Q: What is the target, and where is its site?

A: It is SsrA-binding protein from the Patescibacteria group, which helps rescue stalled ribosomes. The site spans helices, strands and loops, mixing hydrophobic side chains with positively charged ones.

Q: Here is the target sequence: MRHFNRDSLDYHFIDKLEAGLALTGSDAKSLRTQTVQFANSKVEITNGQPVILNLHIPLYKYSQGQTIDTTRTRNLLLSQKQIAKLISYRHQKYMLIPIAIYLKGKWFKVEIGIGRKMKKYEKREKIRQKESEKGLM

And here is the starting antibody Fv: VH: QVQLVQSGAEVKKPGASVKVSCKAFGYSSTVVIIHWVRQAPGQGLEWVGWISLDLGITNYAQKFQGRVTMTRDTSISTAYMELSRLRSDDTAVYYCARDEVTDDDSEIWGQGTMVTVSS VL: DIQMTQSPSSVSASVGDRVTIACRASESIYDALNWYQQRPGKAPQLLIYAADNLASGVPSRFSGSGSGTDFTLTINSLQPEDFATYYCQQGFVLPLTFGGGTKLEIK

Folding the sequences together gives this model.
Amino acid sequence: MRHFNRDSLDYHFIDKLEAGLALTGSDAKSLRTQTVQFANSKVEITNGQPVILNLHIPLYKYSQGQTIDTTRTRNLLLSQKQIAKLISYRHQKYMLIPIAIYLKGKWFKVEIGIGRKMKKYEKREKIRQKESEKGLM
Amino acid sequence: QVQLVQSGAEVKKPGASVKVSCKAFGYSSTVVIIHWVRQAPGQGLEWVGWISLDLGITNYAQKFQGRVTMTRDTSISTAYMELSRLRSDDTAVYYCARDEVTDDDSEIWGQGTMVTVSS
Amino acid sequence: DIQMTQSPSSVSASVGDRVTIACRASESIYDALNWYQQRPGKAPQLLIYAADNLASGVPSRFSGSGSGTDFTLTINSLQPEDFATYYCQQGFVLPLTFGGGTKLEIK
Repeated sequence: MRHFNRDSLDYHFIDKLEAGLALTGSDAKSLRTQTVQFANSKVEITNGQPVILNLHIPLYKYSQGQTIDTTRTRNLLLSQKQIAKLISYRHQKYMLIPIAIYLKGKWFKVEIGIGRKMKKYEKREKIRQKESEKGLM
Repeated sequence: QVQLVQSGAEVKKPGASVKVSCKAFGYSSTVVIIHWVRQAPGQGLEWVGWISLDLGITNYAQKFQGRVTMTRDTSISTAYMELSRLRSDDTAVYYCARDEVTDDDSEIWGQGTMVTVSS
Repeated sequence: DIQMTQSPSSVSASVGDRVTIACRASESIYDALNWYQQRPGKAPQLLIYAADNLASGVPSRFSGSGSGTDFTLTINSLQPEDFATYYCQQGFVLPLTFGGGTKLEIK
């Protein structure tokens, strides 16, 4: 029941927040049964409303025959304090990246990472550090 | 310590509107959803909708679309449910319930508001 | 919408009895099933969330089980204060829907 955004591995995160995810019934069913796609997904704050953009949640049971935008913008549930914090980070030019979607209790949640995309040499240094922590020569 | 206090009982005529308030006393740093649930006399529970106290995002049961409006005033931590074009079958106790999105076992109900619709 | 069917609609039992209440969803709701207790003249109170998790302050004689479409609430060693109506509620998709209720009466 955890959907991981592999692209999040390309970022150095300075902070993380957990948000609620406001879903339709079909999205909730899809998240329990199908793989979502995070490609180019990001979190933004539009007119004070936190949203997740470009999240592809496949249709649940194609027998419904309806045309629905599977990448439609979806609302995030955050407190006003958390929203103010994210606005401040955006002013500092940090990106807001969805790391994972999961069910926790009664709500689907999104873990949001605040950070910057790593450069190539930073990725290589992170790999070397992990090998050193494992005791590799 | 969080408590939900609802506005007092209302008697209305068919065709009127009613606005019920739900005030959340106490501190919370978490994301709060206020659900509205009604119970007609001698009947079961029926979900009307929810509102995000922080964001004002709403979701209504389709049965109530076009007749219900949920709002909130963040400065006084109060949610409102307004139901218009009342009919006799809207007679019920209307409850608000506070759902903390980040606290799985926390759910607190108001005392209920009796709304009676009669000619 | 997901229909929730409770059985029985009422049950009479004695203090100390073990009581089970069934709830069936019209389609799979996985573990997204809550149980509520409503005493006469009072607001409902959450007993169990996510099928088998006791809410804070709920006595251990209450337990929930099930997944998919079939769920049960069990009261081990019924107490006088358990005299109430019990509702299941699916939290999987909107609109949230409740079962018809089970009224528990003491013999």

How should I read the results?

A: Every structure and effect on binding is a model's presumably reasonable guess, not a measurement. Each step is compared with the template, the best design so far. Numbering is sequential along each chain. Binder residues are marked heavy or light, and all others are the target's.

Q: What does light aspartate 31 to tryptophan do?

A: Predicted affinity holds about level, so the template stays. The aspartate only grazes target Arg32, whereas the tryptophan rests against Leu103, and heavy Trp50 picks up target Ala22. The added contact brings no evident benefit.

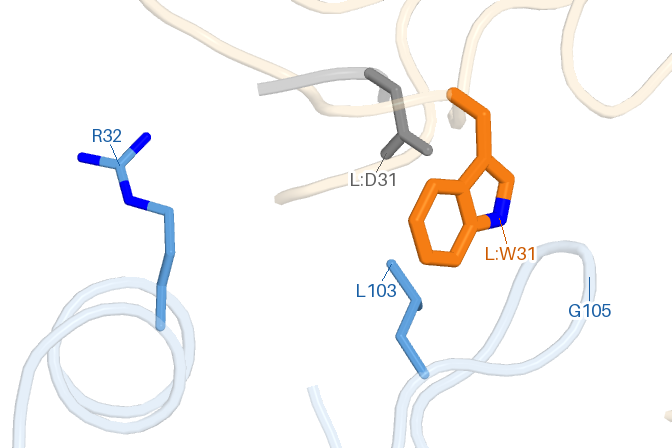
Light aspartate 31 to tryptophan, with the old side chain gray, the new one orange, and target Arg32, Leu103 and Gly105 blue. Dashes in these pictures mark polar contacts in a single prediction; the text goes by what most predictions agree on, which may be fewer bonds.

Q: And heavy valine 31 to leucine?

A: Predicted affinity falls sharply. The valine nestles against target Leu77, Leu78 and Ser79, but with leucine the model cannot place the binder reliably. The longer side chain may not fit there.

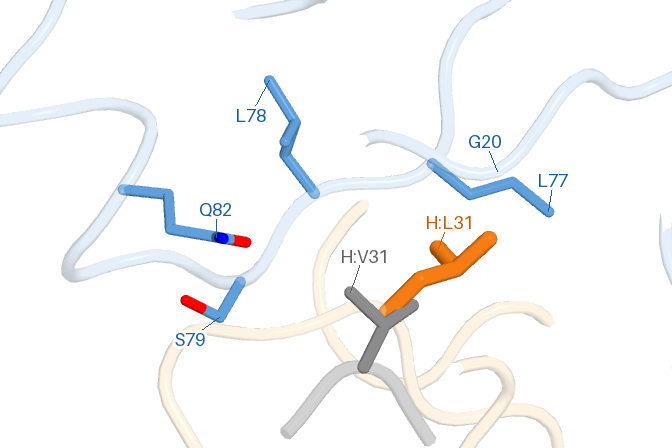
Heavy valine 31 to leucine, overlaid on the template's pose beside target Leu77, Leu78 and Ser79.

Q: What about heavy threonine 30 to valine with heavy aspartate 54 to glutamate?

A: There is a large fall in predicted affinity. The threonine merely brushes target Ser79, while the aspartate lies against it and hydrogen-bonds with Gln80. The variant has no dependable structure, and this step cannot separate the replacements.

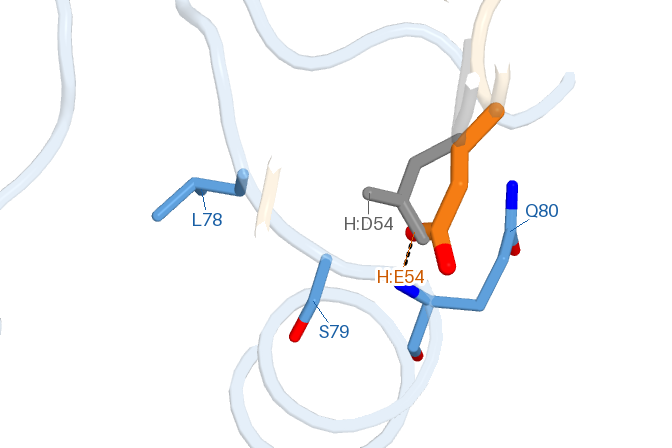
Heavy aspartate 54 to glutamate, near target Leu78, Ser79 and Gln80.

Q: How about heavy leucine 55 to isoleucine with heavy glutamate 107 to lysine?

A: Predicted affinity falls steeply, and the binder's placement becomes uncertain. The leucine touches target Pro50, Leu77 and Ile83, and the glutamate forms a salt bridge with Lys106. Reversing that charge could cause repulsion, though the isoleucine may contribute too.

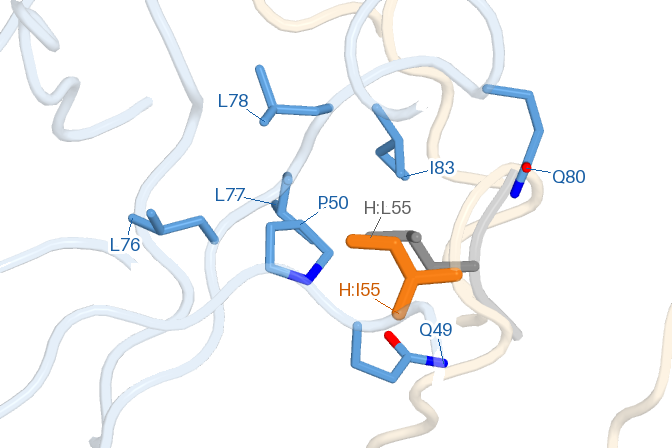
Heavy leucine 55 to isoleucine, overlaid on the template's pose beside target Pro50, Leu77 and Ile83.

Q: And heavy aspartate 99 to glutamate?

A: Predicted affinity is essentially unchanged, and the template keeps aspartate. Both acids form a salt bridge with target Lys106 and a hydrogen bond to Trp107, and glutamate also leans on that ring. Either length seems acceptable.

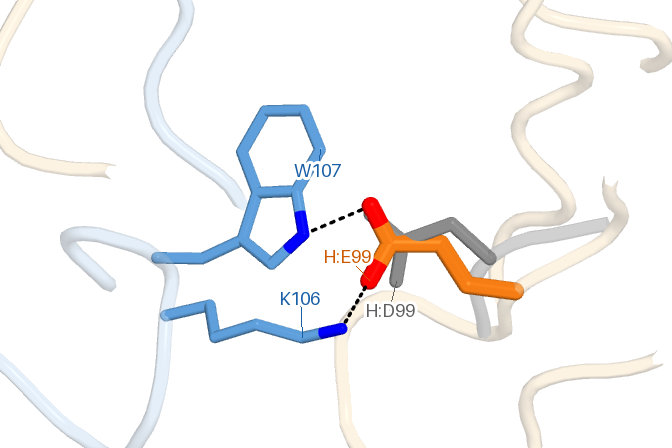
Heavy aspartate 99 to glutamate, with target Lys106 and Trp107.

Q: What follows from heavy valine 101 to tryptophan with light phenylalanine 92 to glutamate?

A: Predicted affinity falls a long way. The valine sits against target Trp107 and Lys109, its backbone hydrogen-bonding to the latter, while the phenylalanine meets Lys29 and Arg32. No trustworthy arrangement emerges afterward. Crowding by tryptophan and loss of the phenylalanine ring are both possible causes.

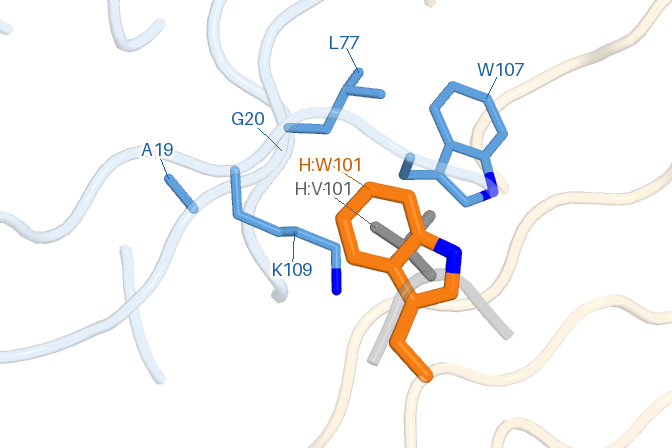
Heavy valine 101 to tryptophan, near target Leu77, Trp107 and Lys109.

Q: What does heavy aspartate 54 to glutamate do alone?

A: Predicted affinity falls, leaving the binding geometry unclear. The charge is the same, so the extra methylene probably spoils the hydrogen bond to the backbone of target Gln80. The larger fall of the earlier pair suggests that heavy Val30 adds a cost there.

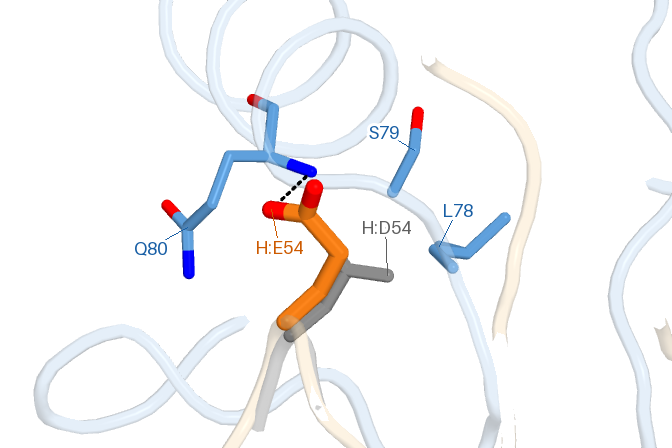
Heavy aspartate 54 to glutamate, beside target Leu78, Ser79 and Gln80.

Q: And heavy isoleucine 33 to tyrosine with light phenylalanine 92 to tryptophan?

A: This step brings a steep fall in predicted affinity. The isoleucine contacts target Trp107, and the phenylalanine contacts Lys29 and Arg32. Both replacements add bulk that may not fit, but the modelled complex is too uncertain to tell.

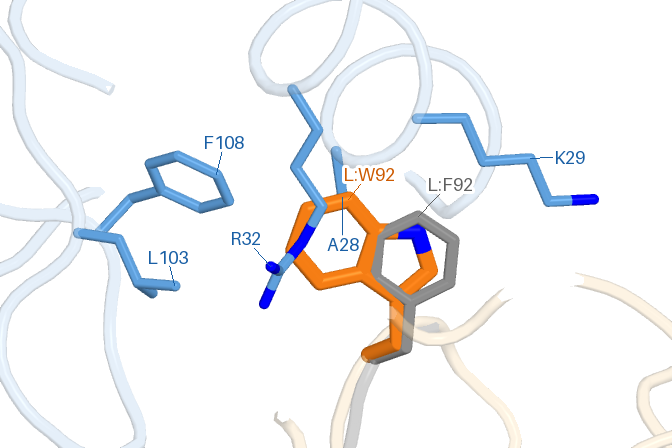
Light phenylalanine 92 to tryptophan, overlaid on the template's pose near target Lys29, Arg32 and Phe108.

Q: What about heavy leucine 55 to glutamine with light tyrosine 30 to phenylalanine?

A: Predicted affinity rises sharply, and both replacements enter the template. Leucine offers only nonpolar contact with target Pro50, Leu77 and Ile83. Glutamine keeps Ile83 and hydrogen-bonds to Gln49 and the backbones of Leu76 and Leu78. Light Phe30 retains the contact with target Arg32 and adds Thr33. Satisfying polar backbone groups is a plausible reason, but the credit belongs to the pair.

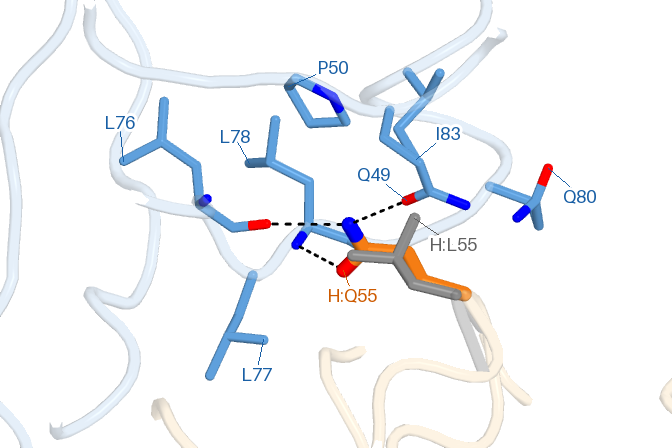
Heavy leucine 55 to glutamine, among target Gln49, Leu76, Leu78 and Ile83.

Q: How about heavy glutamine 55 to leucine with heavy valine 101 to tyrosine?

A: Predicted affinity falls far below the new template's, with no reliable placement. Leucine cannot make the glutamine's side-chain hydrogen bonds, and tyrosine may crowd the valine's spot by target Trp107 and Lys109. Either could matter.

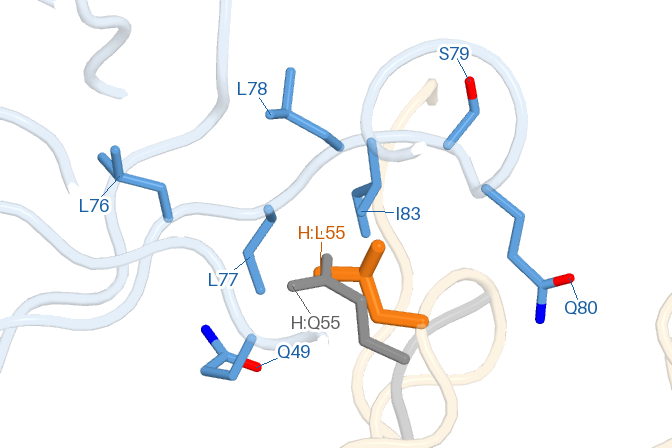
Heavy glutamine 55 to leucine, near target Gln49, Leu76 and Leu78.

Q: And heavy isoleucine 33 to leucine with heavy aspartate 104 to methionine?

A: The fall in predicted affinity is large. In this template the isoleucine touches target Leu77 and Trp107, while the aspartate rests on Gly105 and hydrogen-bonds to the backbone of Lys106. The new contacts cannot be read with confidence, though losing that polar link may hurt.

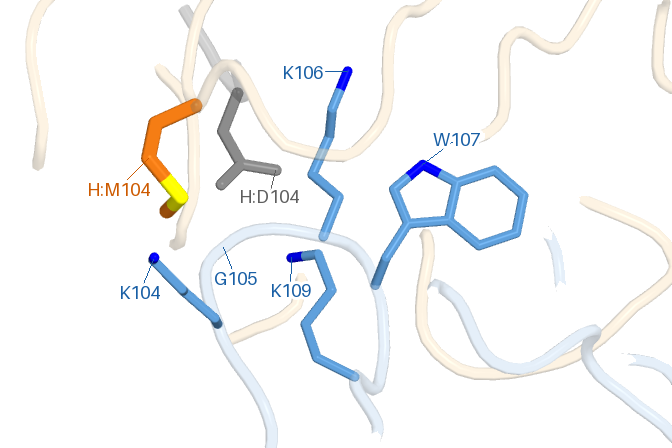
Heavy aspartate 104 to methionine, overlaid on the template's pose by target Gly105 and Lys106.

Q: What does heavy glutamine 55 to isoleucine do?

A: Predicted affinity falls. Isoleucine settles against target Pro50, Leu77 and Ile83, and heavy Ile57 gains contact with target Gln49, but the glutamine's hydrogen bonds are gone. This lone replacement suggests that hydrophobic contact cannot make up for them.

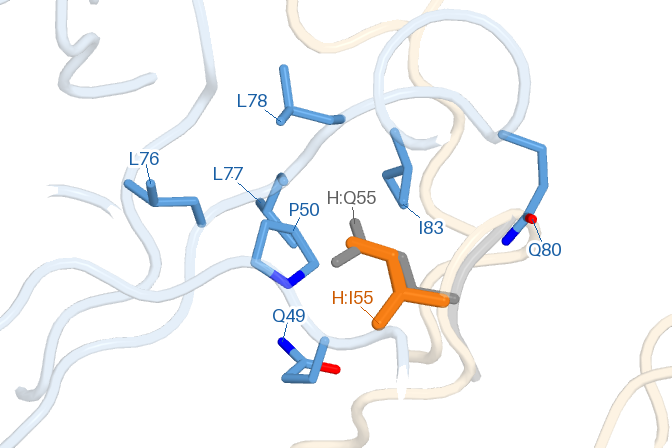
Heavy glutamine 55 to isoleucine, among target Gln49, Pro50, Leu77 and Ile83.

Q: And light alanine 32 to methionine?

A: Predicted affinity rises, and the methionine joins the template. Alanine scarcely reaches target Arg32, whereas methionine lies against Leu103, Lys106 and Trp107, its flexible chain apparently filling spare room.

Elsewhere, target Arg32 gains a salt bridge with light Glu27 and a hydrogen bond with the backbone of light Ser28, but loses its salt bridge with light Asp31. The backbone of heavy Ser29 now bonds to target Ser79. Heavy Asp99 stops pressing against target Trp107, and light Phe30 leaves target Thr33.

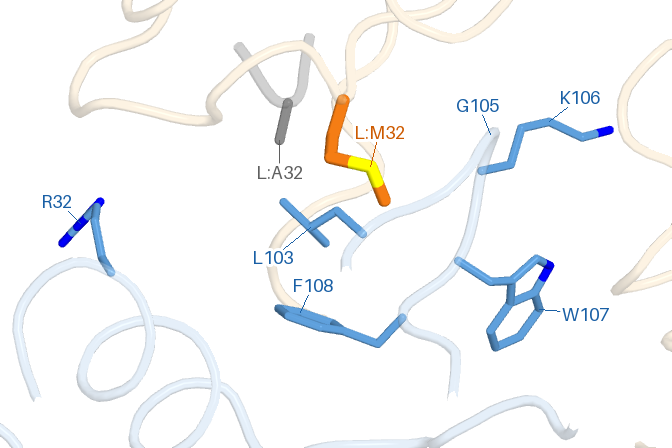
Light alanine 32 to methionine, beside target Leu103, Lys106 and Trp107.

Q: What about heavy isoleucine 33 to leucine with heavy serine 106 to aspartate?

A: With this pair, predicted affinity falls. Leucine keeps target Trp107 and adds Leu77. The serine just skims target Lys106, and the aspartate finds no stable partner despite its charge. Light Met32 loses target Trp107, light Ala50 loses target Gly105, and light Glu27 loses its salt bridge to target Arg32. Either replacement may be unsettling the light chain's fit.

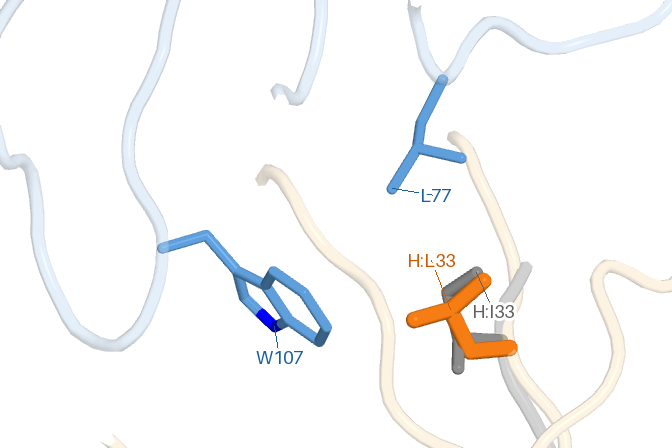
Heavy isoleucine 33 to leucine, with target Leu77 and Trp107.

Q: And heavy aspartate 99 to methionine?

A: Predicted affinity falls steeply, and the complex is poorly defined. Methionine cannot reproduce the salt bridge to target Lys106 and is a poor hydrogen-bond partner for Trp107. Since glutamate is tolerated here, the carboxylate appears to be what counts.

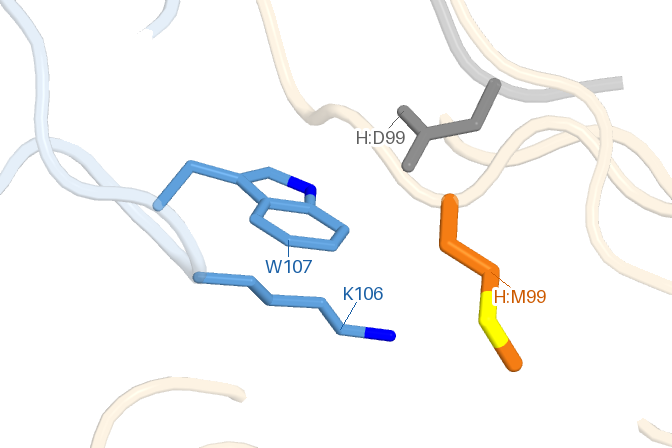
Heavy aspartate 99 to methionine, with target Lys106 and Trp107.

Q: How about heavy serine 106 to tryptophan?

A: A large fall in predicted affinity follows. The serine hardly meets target Lys106 and the variant has no clear placement, so contacts do not explain this. There may simply be no room for so large a ring.

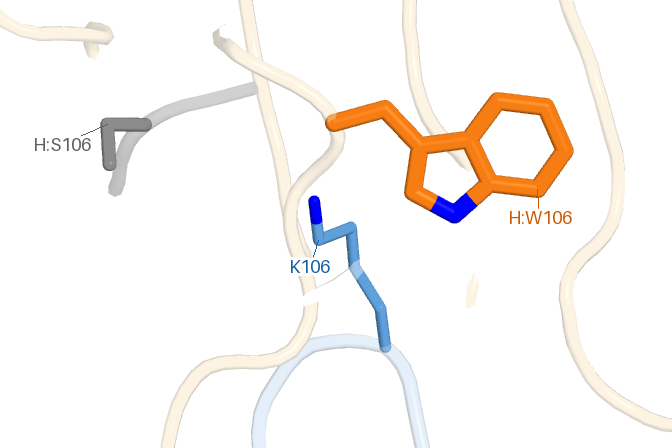
Heavy serine 106 to tryptophan, overlaid on the template's pose near target Lys106.

Q: What does light phenylalanine 92 to tyrosine do?

A: Predicted affinity falls sharply. The phenylalanine now sits among target Ala28, Arg32, Leu103 and Phe108, and tyrosine keeps only Arg32. Light Tyr49 also loses target Lys106, and light Ala50 loses target Gly105. The added hydroxyl probably suits this largely nonpolar niche poorly.

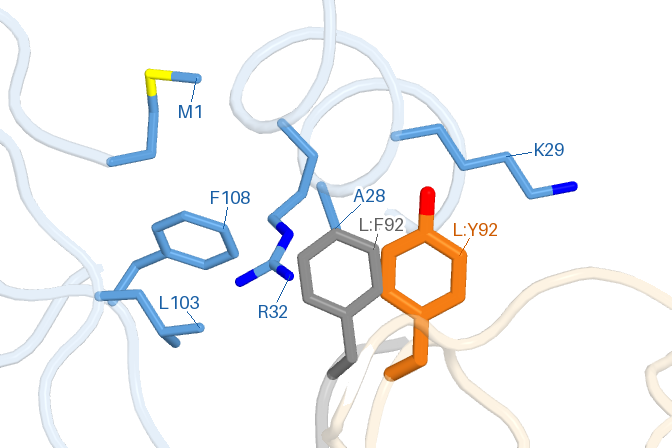
Light phenylalanine 92 to tyrosine, among target Ala28, Arg32, Leu103 and Phe108.

Q: Which design ranks best overall?

A: The template carrying heavy Gln55, light Phe30 and light Met32. Its predicted affinity is far above the starting design's, and its interface is modelled with moderate confidence.

Its sequence is: VH: QVQLVQSGAEVKKPGASVKVSCKAFGYSSTVVIIHWVRQAPGQGLEWVGWISLDQGITNYAQKFQGRVTMTRDTSISTAYMELSRLRSDDTAVYYCARDEVTDDDSEIWGQGTMVTVSS VL: DIQMTQSPSSVSASVGDRVTIACRASESIFDMLNWYQQRPGKAPQLLIYAADNLASGVPSRFSGSGSGTDFTLTINSLQPEDFATYYCQQGFVLPLTFGGGTKLEIK

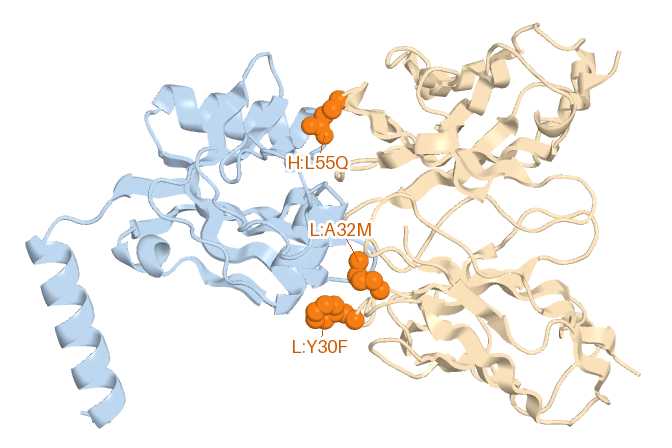
The whole complex, with the target pale blue, the binder pale orange, and side chains that differ from the start as orange spheres.

Q: What does this target want from a binder?

A: Along target Leu76 to Gln80, the predictions favor compact heavy Val31, short acidic heavy Asp54, and heavy Gln55, whose amide reaches the target's backbone. Around target Lys106 and Trp107, they favor an acid at heavy 99 and a long, flexible hydrophobic side chain at light 32. Near target Arg32 and Leu103, they favor phenylalanine at light 92.

Light Phe30, the aliphatic heavy Ile33 and Val101, and the acidic heavy Asp104 and Glu107 also carry the modelled interface, although their support comes only from paired replacements.

The predictions argue against lengthening heavy 31 or 54, putting isoleucine at heavy 55, removing the acid at heavy 99, placing a large ring at heavy 106, or adding a hydroxyl at light 92.